# Shaping a minibinder against Cas2

The starting design is a 69-residue minibinder against the CRISPR-associated endoribonuclease Cas2 from Pseudomonadota.

Target sequence: MPLNRRIPCLICYDIADPKRLARLHRKLAREAVMVQYSVYYCELTAAAIERIKEMIAGIIDPGADDVRIYTLPERFDLALIGQPANDSLPVLRRRANLRKVEDGPCP

Starting design: QPRPFPYYLVFILEGGLEPLILDGPPKPKHIYQAKAKSPEETDRIIREYARALKEGDEAARAFAERLEQ

In silico complex, binder last:
Amino acid sequence: MPLNRRIPCLICYDIADPKRLARLHRKLAREAVMVQYSVYYCELTAAAIERIKEMIAGIIDPGADDVRIYTLPERFDLALIGQPANDSLPVLRRRANLRKVEDGPCP
Amino acid sequence: QPRPFPYYLVFILEGGLEPLILDGPPKPKHIYQAKAKSPEETDRIIREYARALKEGDEAARAFAERLEQ
Repeated sequence: MPLNRRIPCLICYDIADPKRLARLHRKLAREAVMVQYSVYYCELTAAAIERIKEMIAGIIDPGADDVRIYTLPERFDLALIGQPANDSLPVLRRRANLRKVEDGPCP
Repeated sequence: QPRPFPYYLVFILEGGLEPLILDGPPKPKHIYQAKAKSPEETDRIIREYARALKEGDEAARAFAERLEQ
């Protein structure tokens, strides 16, 4: 059985305390790429998903904080509306058919 | 002059996004989902979203909210 199959995931969070936020951000930044404010993208094996859940549980306050982990299919369409502040979305192009929505007004 | 629209990611999936951890009903900021079973449906969704965006940021957000339903 291939235990090393990677699953595309999003990790979305809303952390009430600045110290817990900084700690979670530092840990996630080592393993994932921020694709939107409070949204990380990564590709994880089943074992890595469990490790990430344990790491998150060790940092957050479940009475105050909210974390959601989503799995994505192997391939998907992704629409981008607007212009990101940096060009950090190339990580998604491996699995996503990226579609820019035309057009907000040009300057 | 319209204010800049913040960027949004709309995940267009056959089955939508399914969370592994449920802690209640908060929505992730600036990401949305839509369901499409074919490339033709994907193209339609993108054209409708572009049309809503021409009407303004609030119309585009309202459309994105409806797609998640």

The binder's first strand lies alongside a target strand, with binder Tyr8, Val10 and Ile12 making backbone hydrogen bonds to target Ile81, Ala79 and Asp77. Between them, binder Leu9 and Phe11 reach hydrophobic target side chains. The second strand pairs with target Ile69, and the first helix places Asp43 in a salt bridge with target Arg99.

All structures and outcomes here come from computation, not measurement. Each design is built from, and compared with, the running best.

## 1. Leu13Tyr + Gly24Arg

Leu13Tyr + Gly24Arg is predicted to be damaging. Binder Leu13 originally rests against target Pro73 and Phe76, while the backbone of binder Gly24 hydrogen-bonds to target Arg68. Both substitutions add bulk, but the variant cannot be placed reliably, so crowding is only a guess.

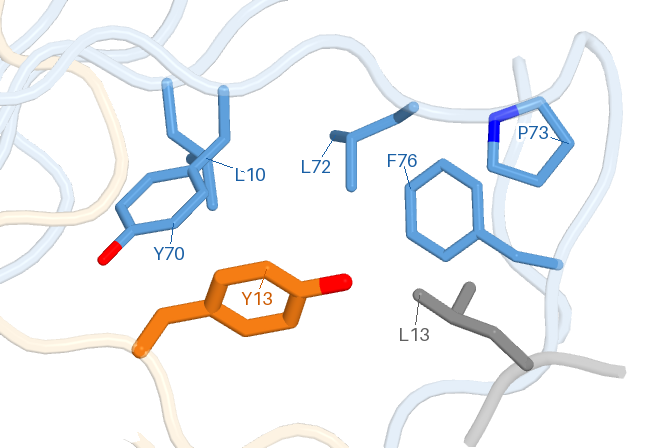
Leu13Tyr overlaid on the earlier pose, with the old side chain gray, the new one orange, and target residues including Pro73 and Phe76 blue. The close-ups each come from a single predicted structure, whose polar contacts are dashed; the text goes by what most predictions agree on, which may be fewer bonds.

## 2. Ile12Val + Ile46Arg

With Ile12Val + Ile46Arg, the design is expected to be a weaker binder. Binder Ile12 normally meets target Asp77, and binder Ile46 lies against target Arg99. Placing one arginine beside another could cause repulsion, although no dependable complex emerges to show it.

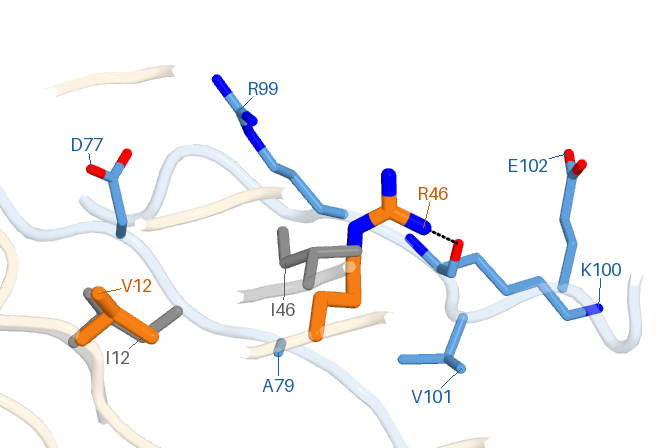
Ile46Arg and Ile12Val with target Asp77, Ala79 and Arg99.

## 3. Pro2Ile + Tyr8Phe

Pro2Ile + Tyr8Phe is predicted to be tolerated, leaving the running best unchanged. Binder Ile2 brushes target Tyr37, where proline had no lasting contact. Binder Phe8 only grazes target Ile81, the backbone partner of the tyrosine it replaces. New helix contacts with target Asp103 and Pro105 may offset this loosening.

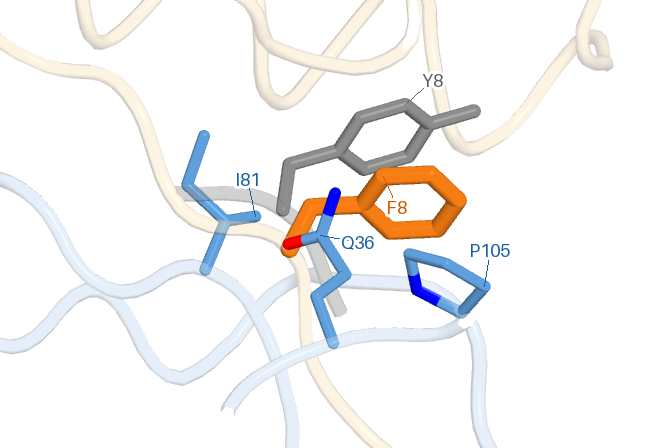
Tyr8Phe with target Gln36, Ile81 and Pro105.

## 4. Leu9Glu + Val10Ile + Leu17Gly + Glu18Ile

Leu9Glu + Val10Ile + Leu17Gly + Glu18Ile is expected to give a weaker binder, and its placement is uncertain. Glutamate brings charge to where binder Leu9 met target Val35, Leu78 and Leu89, and glycine removes the side chain that touched target Tyr70. Either could hurt, but neither is separated from the other substitutions.

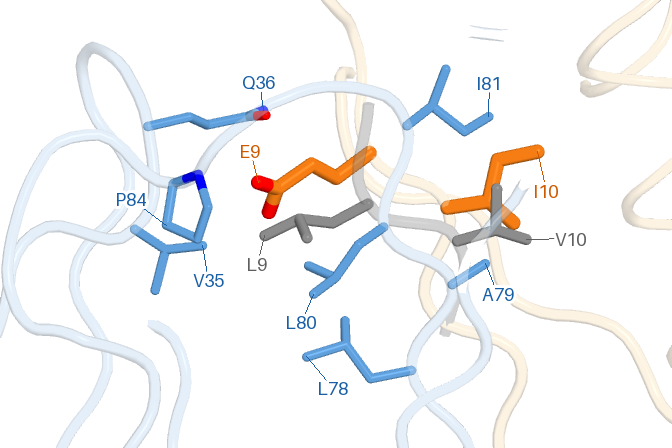
Leu9Glu and Val10Ile with target Val35, Leu78, Ala79 and Ile81.

## 5. Leu9Met + Ile21Leu

Leu9Met + Ile21Leu leaves predicted binding about the same and is not kept. Binder Met9 retains target Val35 and Leu78 and trades Leu89 for Leu80, suggesting that a flexible hydrophobic chain can stand in for leucine. Binder position 21 loosens its hold on target Lys53 and Ile69, while binder Glu18 gains a backbone hydrogen bond to target Thr71.

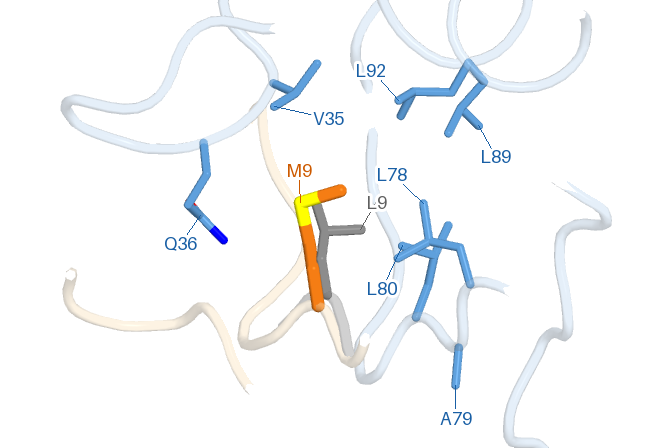
Leu9Met among target Val35, Leu78, Leu80 and Leu89.

## 6. Val10Leu + Thr42Tyr

The pair Val10Leu + Thr42Tyr is predicted to be damaging. Binder Val10 sits against target Ile81, and binder Thr42, in the first helix, hydrogen-bonds to target Asp77. Tyrosine's hydroxyl probably reaches too far to reproduce that bond, but without a trustworthy arrangement the cause stays open.

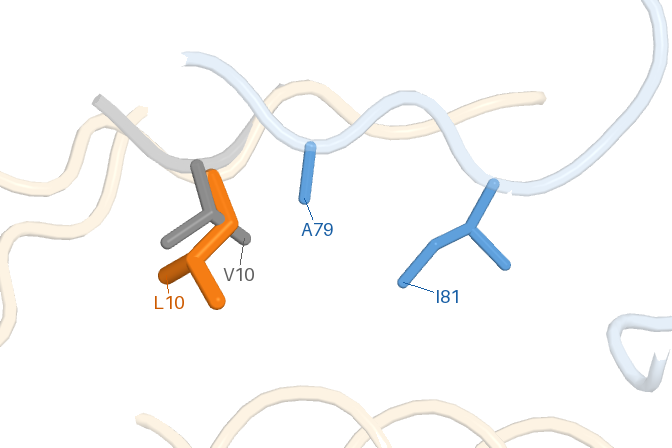
Val10Leu beside target Ala79 and Ile81.

## 7. Leu9Ile + Ile21Asp

A weaker binder is expected from Leu9Ile + Ile21Asp, which finds no convincing fit. Isoleucine branches closer to the backbone and may suit the patch around target Val35 and Leu78 less well. Aspartate also removes the hydrophobic surface that binder Ile21 offered target Lys53 and Ile69.

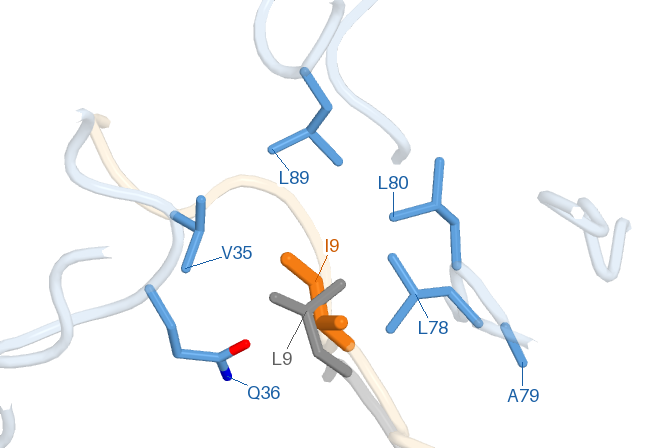
Leu9Ile with target Val35, Leu78 and Leu89.

## 8. Val10Ile + Pro19Leu

Val10Ile + Pro19Leu is expected to be a far stronger binder and becomes the running best. Binder Ile10 keeps the backbone bond to target Ala79, while binder Leu19 gives up proline's contact with target Tyr70. These local contacts do not explain the gain.

The whole binder shifts, however: its Phe11 reaches target Leu92, its Leu13 meets target Leu72, and its Leu20 meets target Tyr70, while its Tyr7 leaves the target's Gly82–Pro84 loop. Better hydrophobic seating is a plausible reason, though neither substitution can take sole credit.

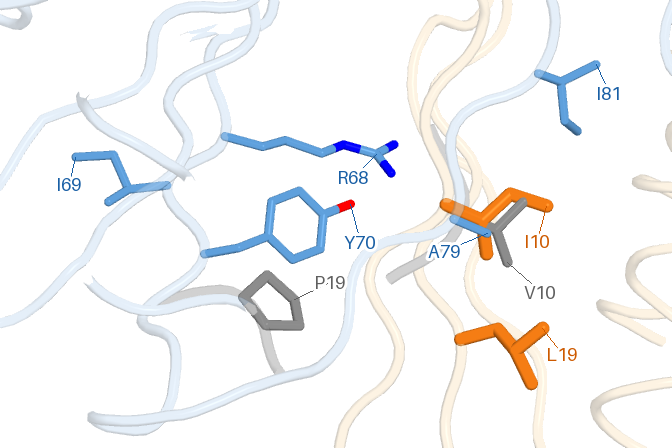
Val10Ile and Pro19Leu with target Tyr70, Ala79 and Ile81.

## 9. Pro6Asn + Leu9Tyr + Glu14Pro + Pro28Asn

Pro6Asn + Leu9Tyr + Glu14Pro + Pro28Asn is predicted to be advantageous, and all four carry forward. Binder Tyr9 keeps leucine's contacts with target Leu78 and Leu80, adds Val35 and Leu92, and hydrogen-bonds to target Ser88 and the Leu89 backbone. A ring tipped with a hydroxyl seems well matched to this hydrophobic site with a polar edge.

Binder Pro14 gains contact with target Pro73, whereas binder Asn6 loses a backbone bond to target Gln83 and binder Asn28 stays peripheral. The tyrosine is an attractive explanation, but it is not tested alone.

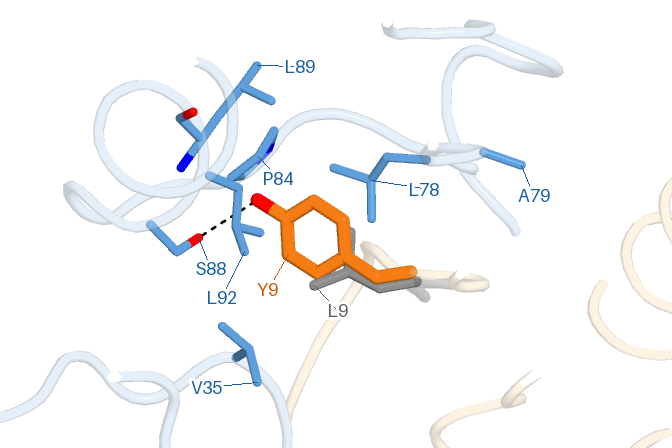
Leu9Tyr with target Val35, Leu78, Ser88, Leu89 and Leu92.

## 10. Ile31Val + Arg61Gln

Ile31Val + Arg61Gln is expected to weaken binding. On the binder's third strand, Ile31 spans target Leu10, Cys12 and Tyr70, and the shorter valine no longer reaches Leu10. Binder position 61 has no persistent target contact in either form, so the missing methyl group is the likelier cause.

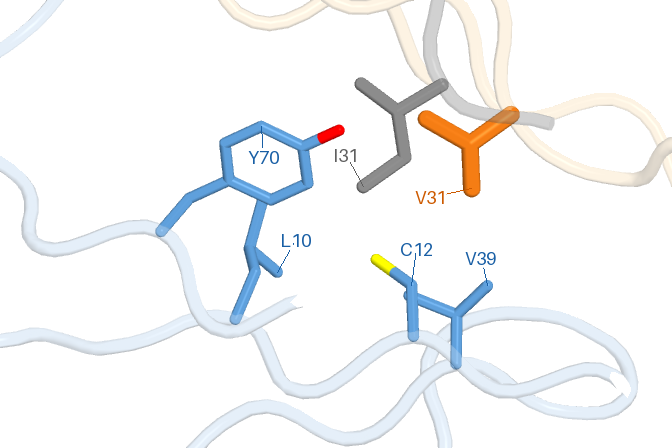
Ile31Val with target Leu10, Cys12, Val39 and Tyr70.

## 11. Phe11Tyr + Lys29Glu + Gln33Tyr + Thr42Asp

Phe11Tyr + Lys29Glu + Gln33Tyr + Thr42Asp is predicted to be severely damaging. Binder Tyr11 loses phenylalanine's contacts with target Leu72 and Leu92, and reversing the charge of binder Lys29 removes a salt bridge to target Asp66. The other two positions have little target contact. The binder also shifts, pulling its Phe5 off target Met34, Gln36 and Tyr37, so several losses probably add up.

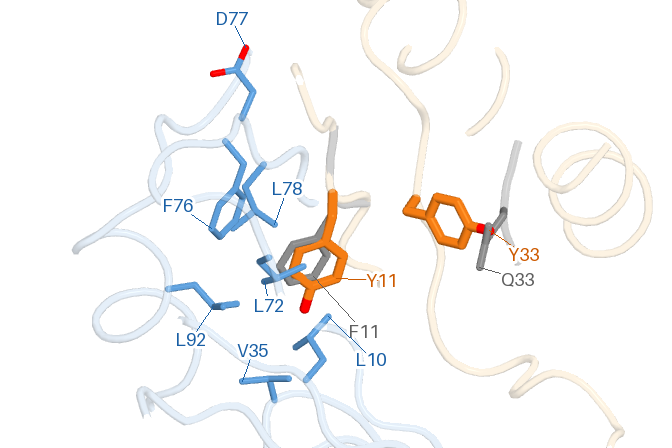
Phe11Tyr and Gln33Tyr with target Leu10, Leu72, Phe76 and Leu92.

## 12. Leu22Phe + Ile31Val

The design carrying Leu22Phe + Ile31Val is expected to be a weaker binder. Binder Leu22, on the second strand, touches target Val35 and Gln36, whereas phenylalanine turns to target Leu10, Cys12 and Val39. Binder Val31 again loses target Leu10, and the new ring apparently fails to compensate.

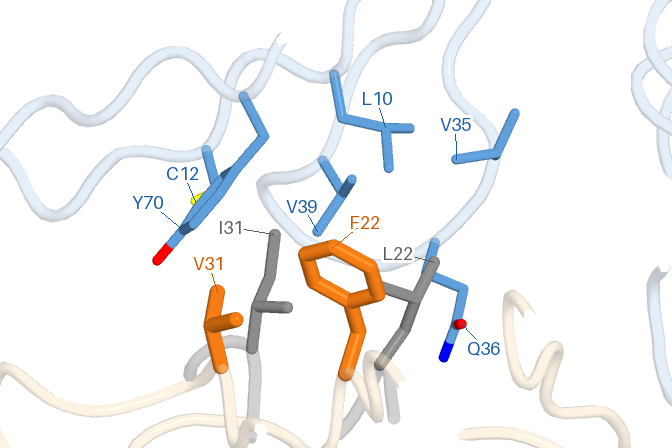
Leu22Phe and Ile31Val with target Leu10, Cys12, Val35 and Val39.

## 13. Ile12Met + Leu22Phe

A much weaker binder is expected from Ile12Met + Leu22Phe. Binder Met12 keeps the backbone bond to target Asp77 but loses target Arg99. Binder Phe22 again moves toward target Cys12 and Val39, while binder Ile31 loses target Leu10 and Tyr70. The ring may displace its neighbour, and methionine may support the strand less well than isoleucine.

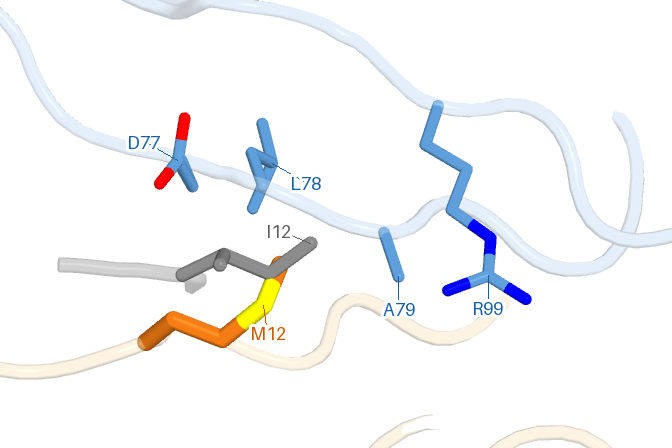
Ile12Met with target Asp77, Leu78, Ala79 and Arg99.

## 14. Phe11Tyr + Ile46Val

Phe11Tyr + Ile46Val is predicted to be damaging. Binder Val46 retains isoleucine's contacts with target Ala79 and Val101. Binder Tyr11 stays in its pocket but again loses target Leu92, which suggests that a hydroxyl is unwelcome in these nonpolar surroundings.

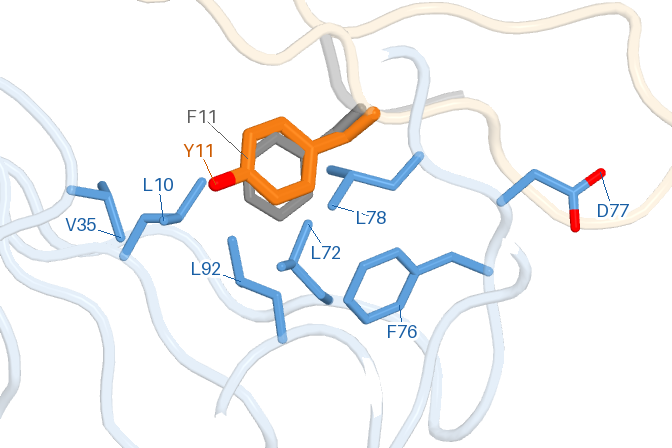
Phe11Tyr among target Leu10, Leu72, Phe76, Leu78 and Leu92.

## 15. Phe5Tyr + Leu22Arg

With Phe5Tyr + Leu22Arg, binding is expected to be far weaker. Binder Tyr5 keeps target Tyr37 but loses Met34 and Gln36. Binder Arg22 leaves target Val35 and Gln36 for Val39 and finds no salt bridge. Both substitutions add polarity where nonpolar contact appears useful.

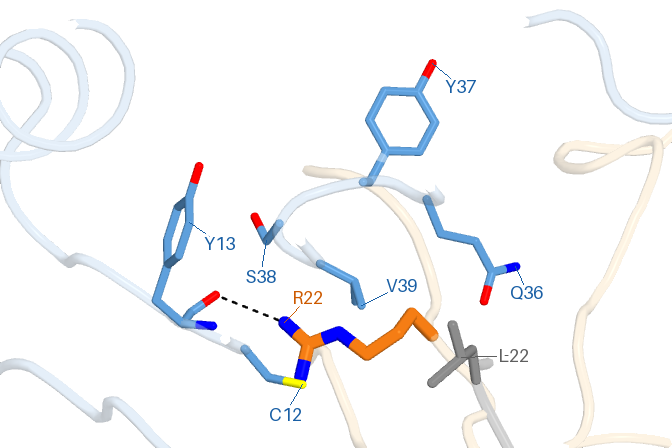
Leu22Arg, with the earlier binder overlaid on the new pose, near target Gln36, Tyr37 and Val39.

## 16. Phe5Trp + Phe11Glu + Leu13Phe + Asn28Gln

Phe5Trp + Phe11Glu + Leu13Phe + Asn28Gln is predicted to be highly damaging and yields no reliable complex. Binder Phe11 had been surrounded by target Leu10, Leu72, Phe76, Leu78 and Leu92, where burying a carboxylate should be costly. Larger rings at binder positions 5 and 13 may also contribute.

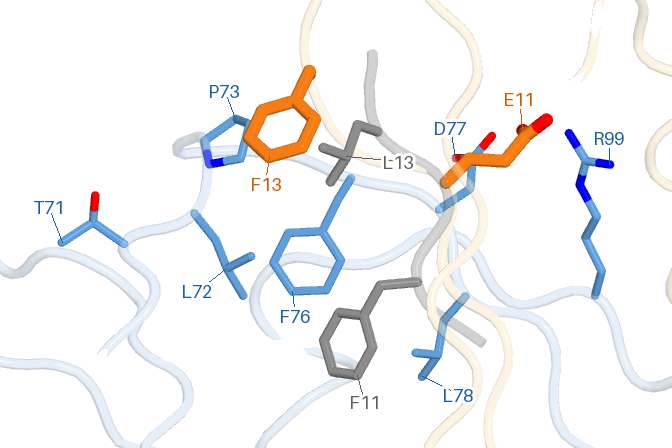
Phe11Glu and Leu13Phe overlaid on the earlier pose, with target Leu72, Pro73, Phe76 and Leu78.

## 17. Tyr8Met + Tyr9Leu

Tyr8Met + Tyr9Leu is expected to make a weaker binder. Binder Met8 preserves the backbone bond to target Ile81 but loses Gln36 and Pro105. Binder Leu9 retains only target Leu80 and cannot form tyrosine's side-chain hydrogen bonds. The rings therefore seem to add something beyond strand pairing.

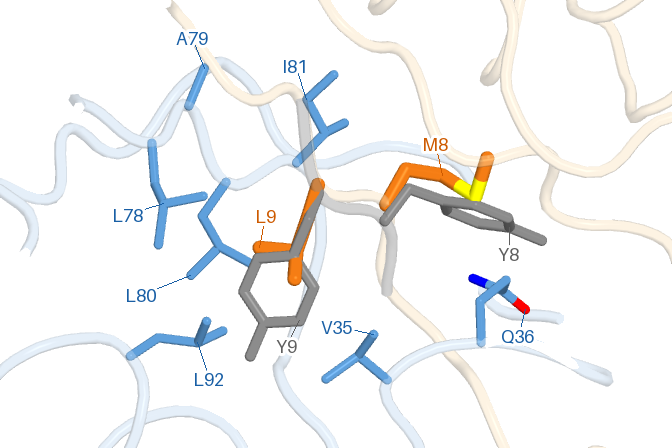
Tyr9Leu and Tyr8Met with target Gln36, Leu78, Leu80 and Ile81.

## 18. Leu17Glu + Ala64Leu

Leu17Glu + Ala64Leu is predicted to be advantageous and becomes the running best. In a binder loop where Leu17 had no lasting contact, glutamate forms a salt bridge with target Arg99, although binder Asp43 loses its own bridge to that residue. Binder Tyr9, Pro14 and His30 gain contacts with target Leu89, Phe76 and Cys12, respectively. Binder Leu64, in the second helix, does not engage the target, but an indirect contribution remains possible.

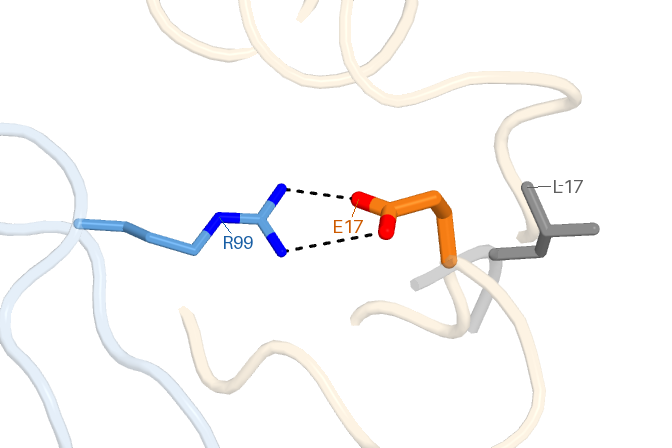
Leu17Glu beside target Arg99.

## 19. Ile31His + Arg47Lys

Ile31His + Arg47Lys is expected to be a far weaker binder, with no dependable placement. Histidine brings a polar ring to where binder Ile31 met target Leu10 and Tyr70. Lysine conserves the charge that binder Arg47 held near target Lys100, making histidine the more likely cause.

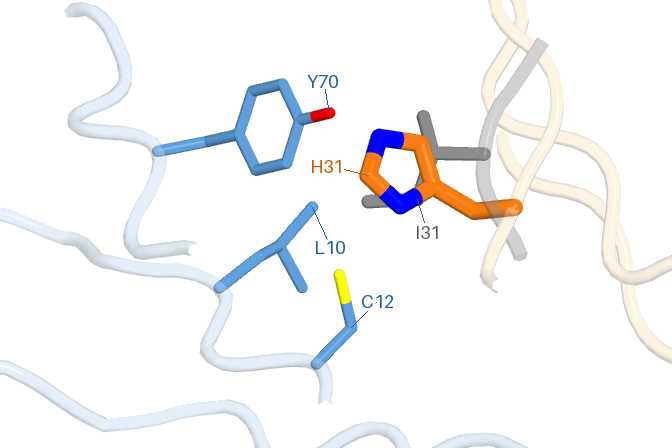
Ile31His overlaid on the earlier pose, with target Leu10, Cys12 and Tyr70.

## What the target wants

Design 18 is the overall best, combining its substitutions with those of designs 8 and 9. Its interface is modelled with confidence, and it is expected to be a far stronger binder than the start.

Final design: QPRPFNYYYIFILPGGEELLILDGPPKNKHIYQAKAKSPEETDRIIREYARALKEGDEAARAFLERLEQ

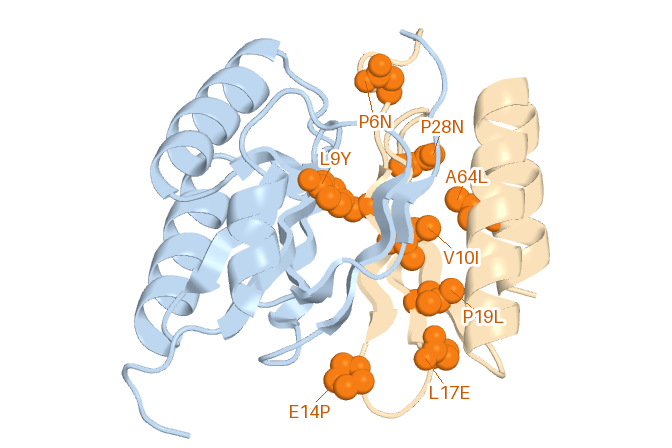
The final complex, with the target pale blue, the binder pale orange, and side chains that differ from the start as orange spheres.

The predictions favor a binder strand whose positions 8, 10 and 12 pair with target Ile81, Ala79 and Asp77, here using tyrosine, isoleucine and isoleucine. Between them, two aromatic sites appear to differ: binder position 9 suits tyrosine, whose hydroxyl finds target Ser88 and the Leu89 backbone, while binder position 11 suits phenylalanine in a nonpolar pocket.

Around that strand, the favored binder has Phe5 against target Met34 and Tyr37, Leu22 against target Val35, Ile31 reaching target Leu10, Pro14 beside target Pro73, and Glu17 paired with target Arg99.

The predictions disfavor charge at binder positions 9, 11 and 22, an added hydroxyl at 5 or 11, phenylalanine at 22, and a shorter or polar side chain at 31. Because every design changes several residues together, these preferences remain inferences.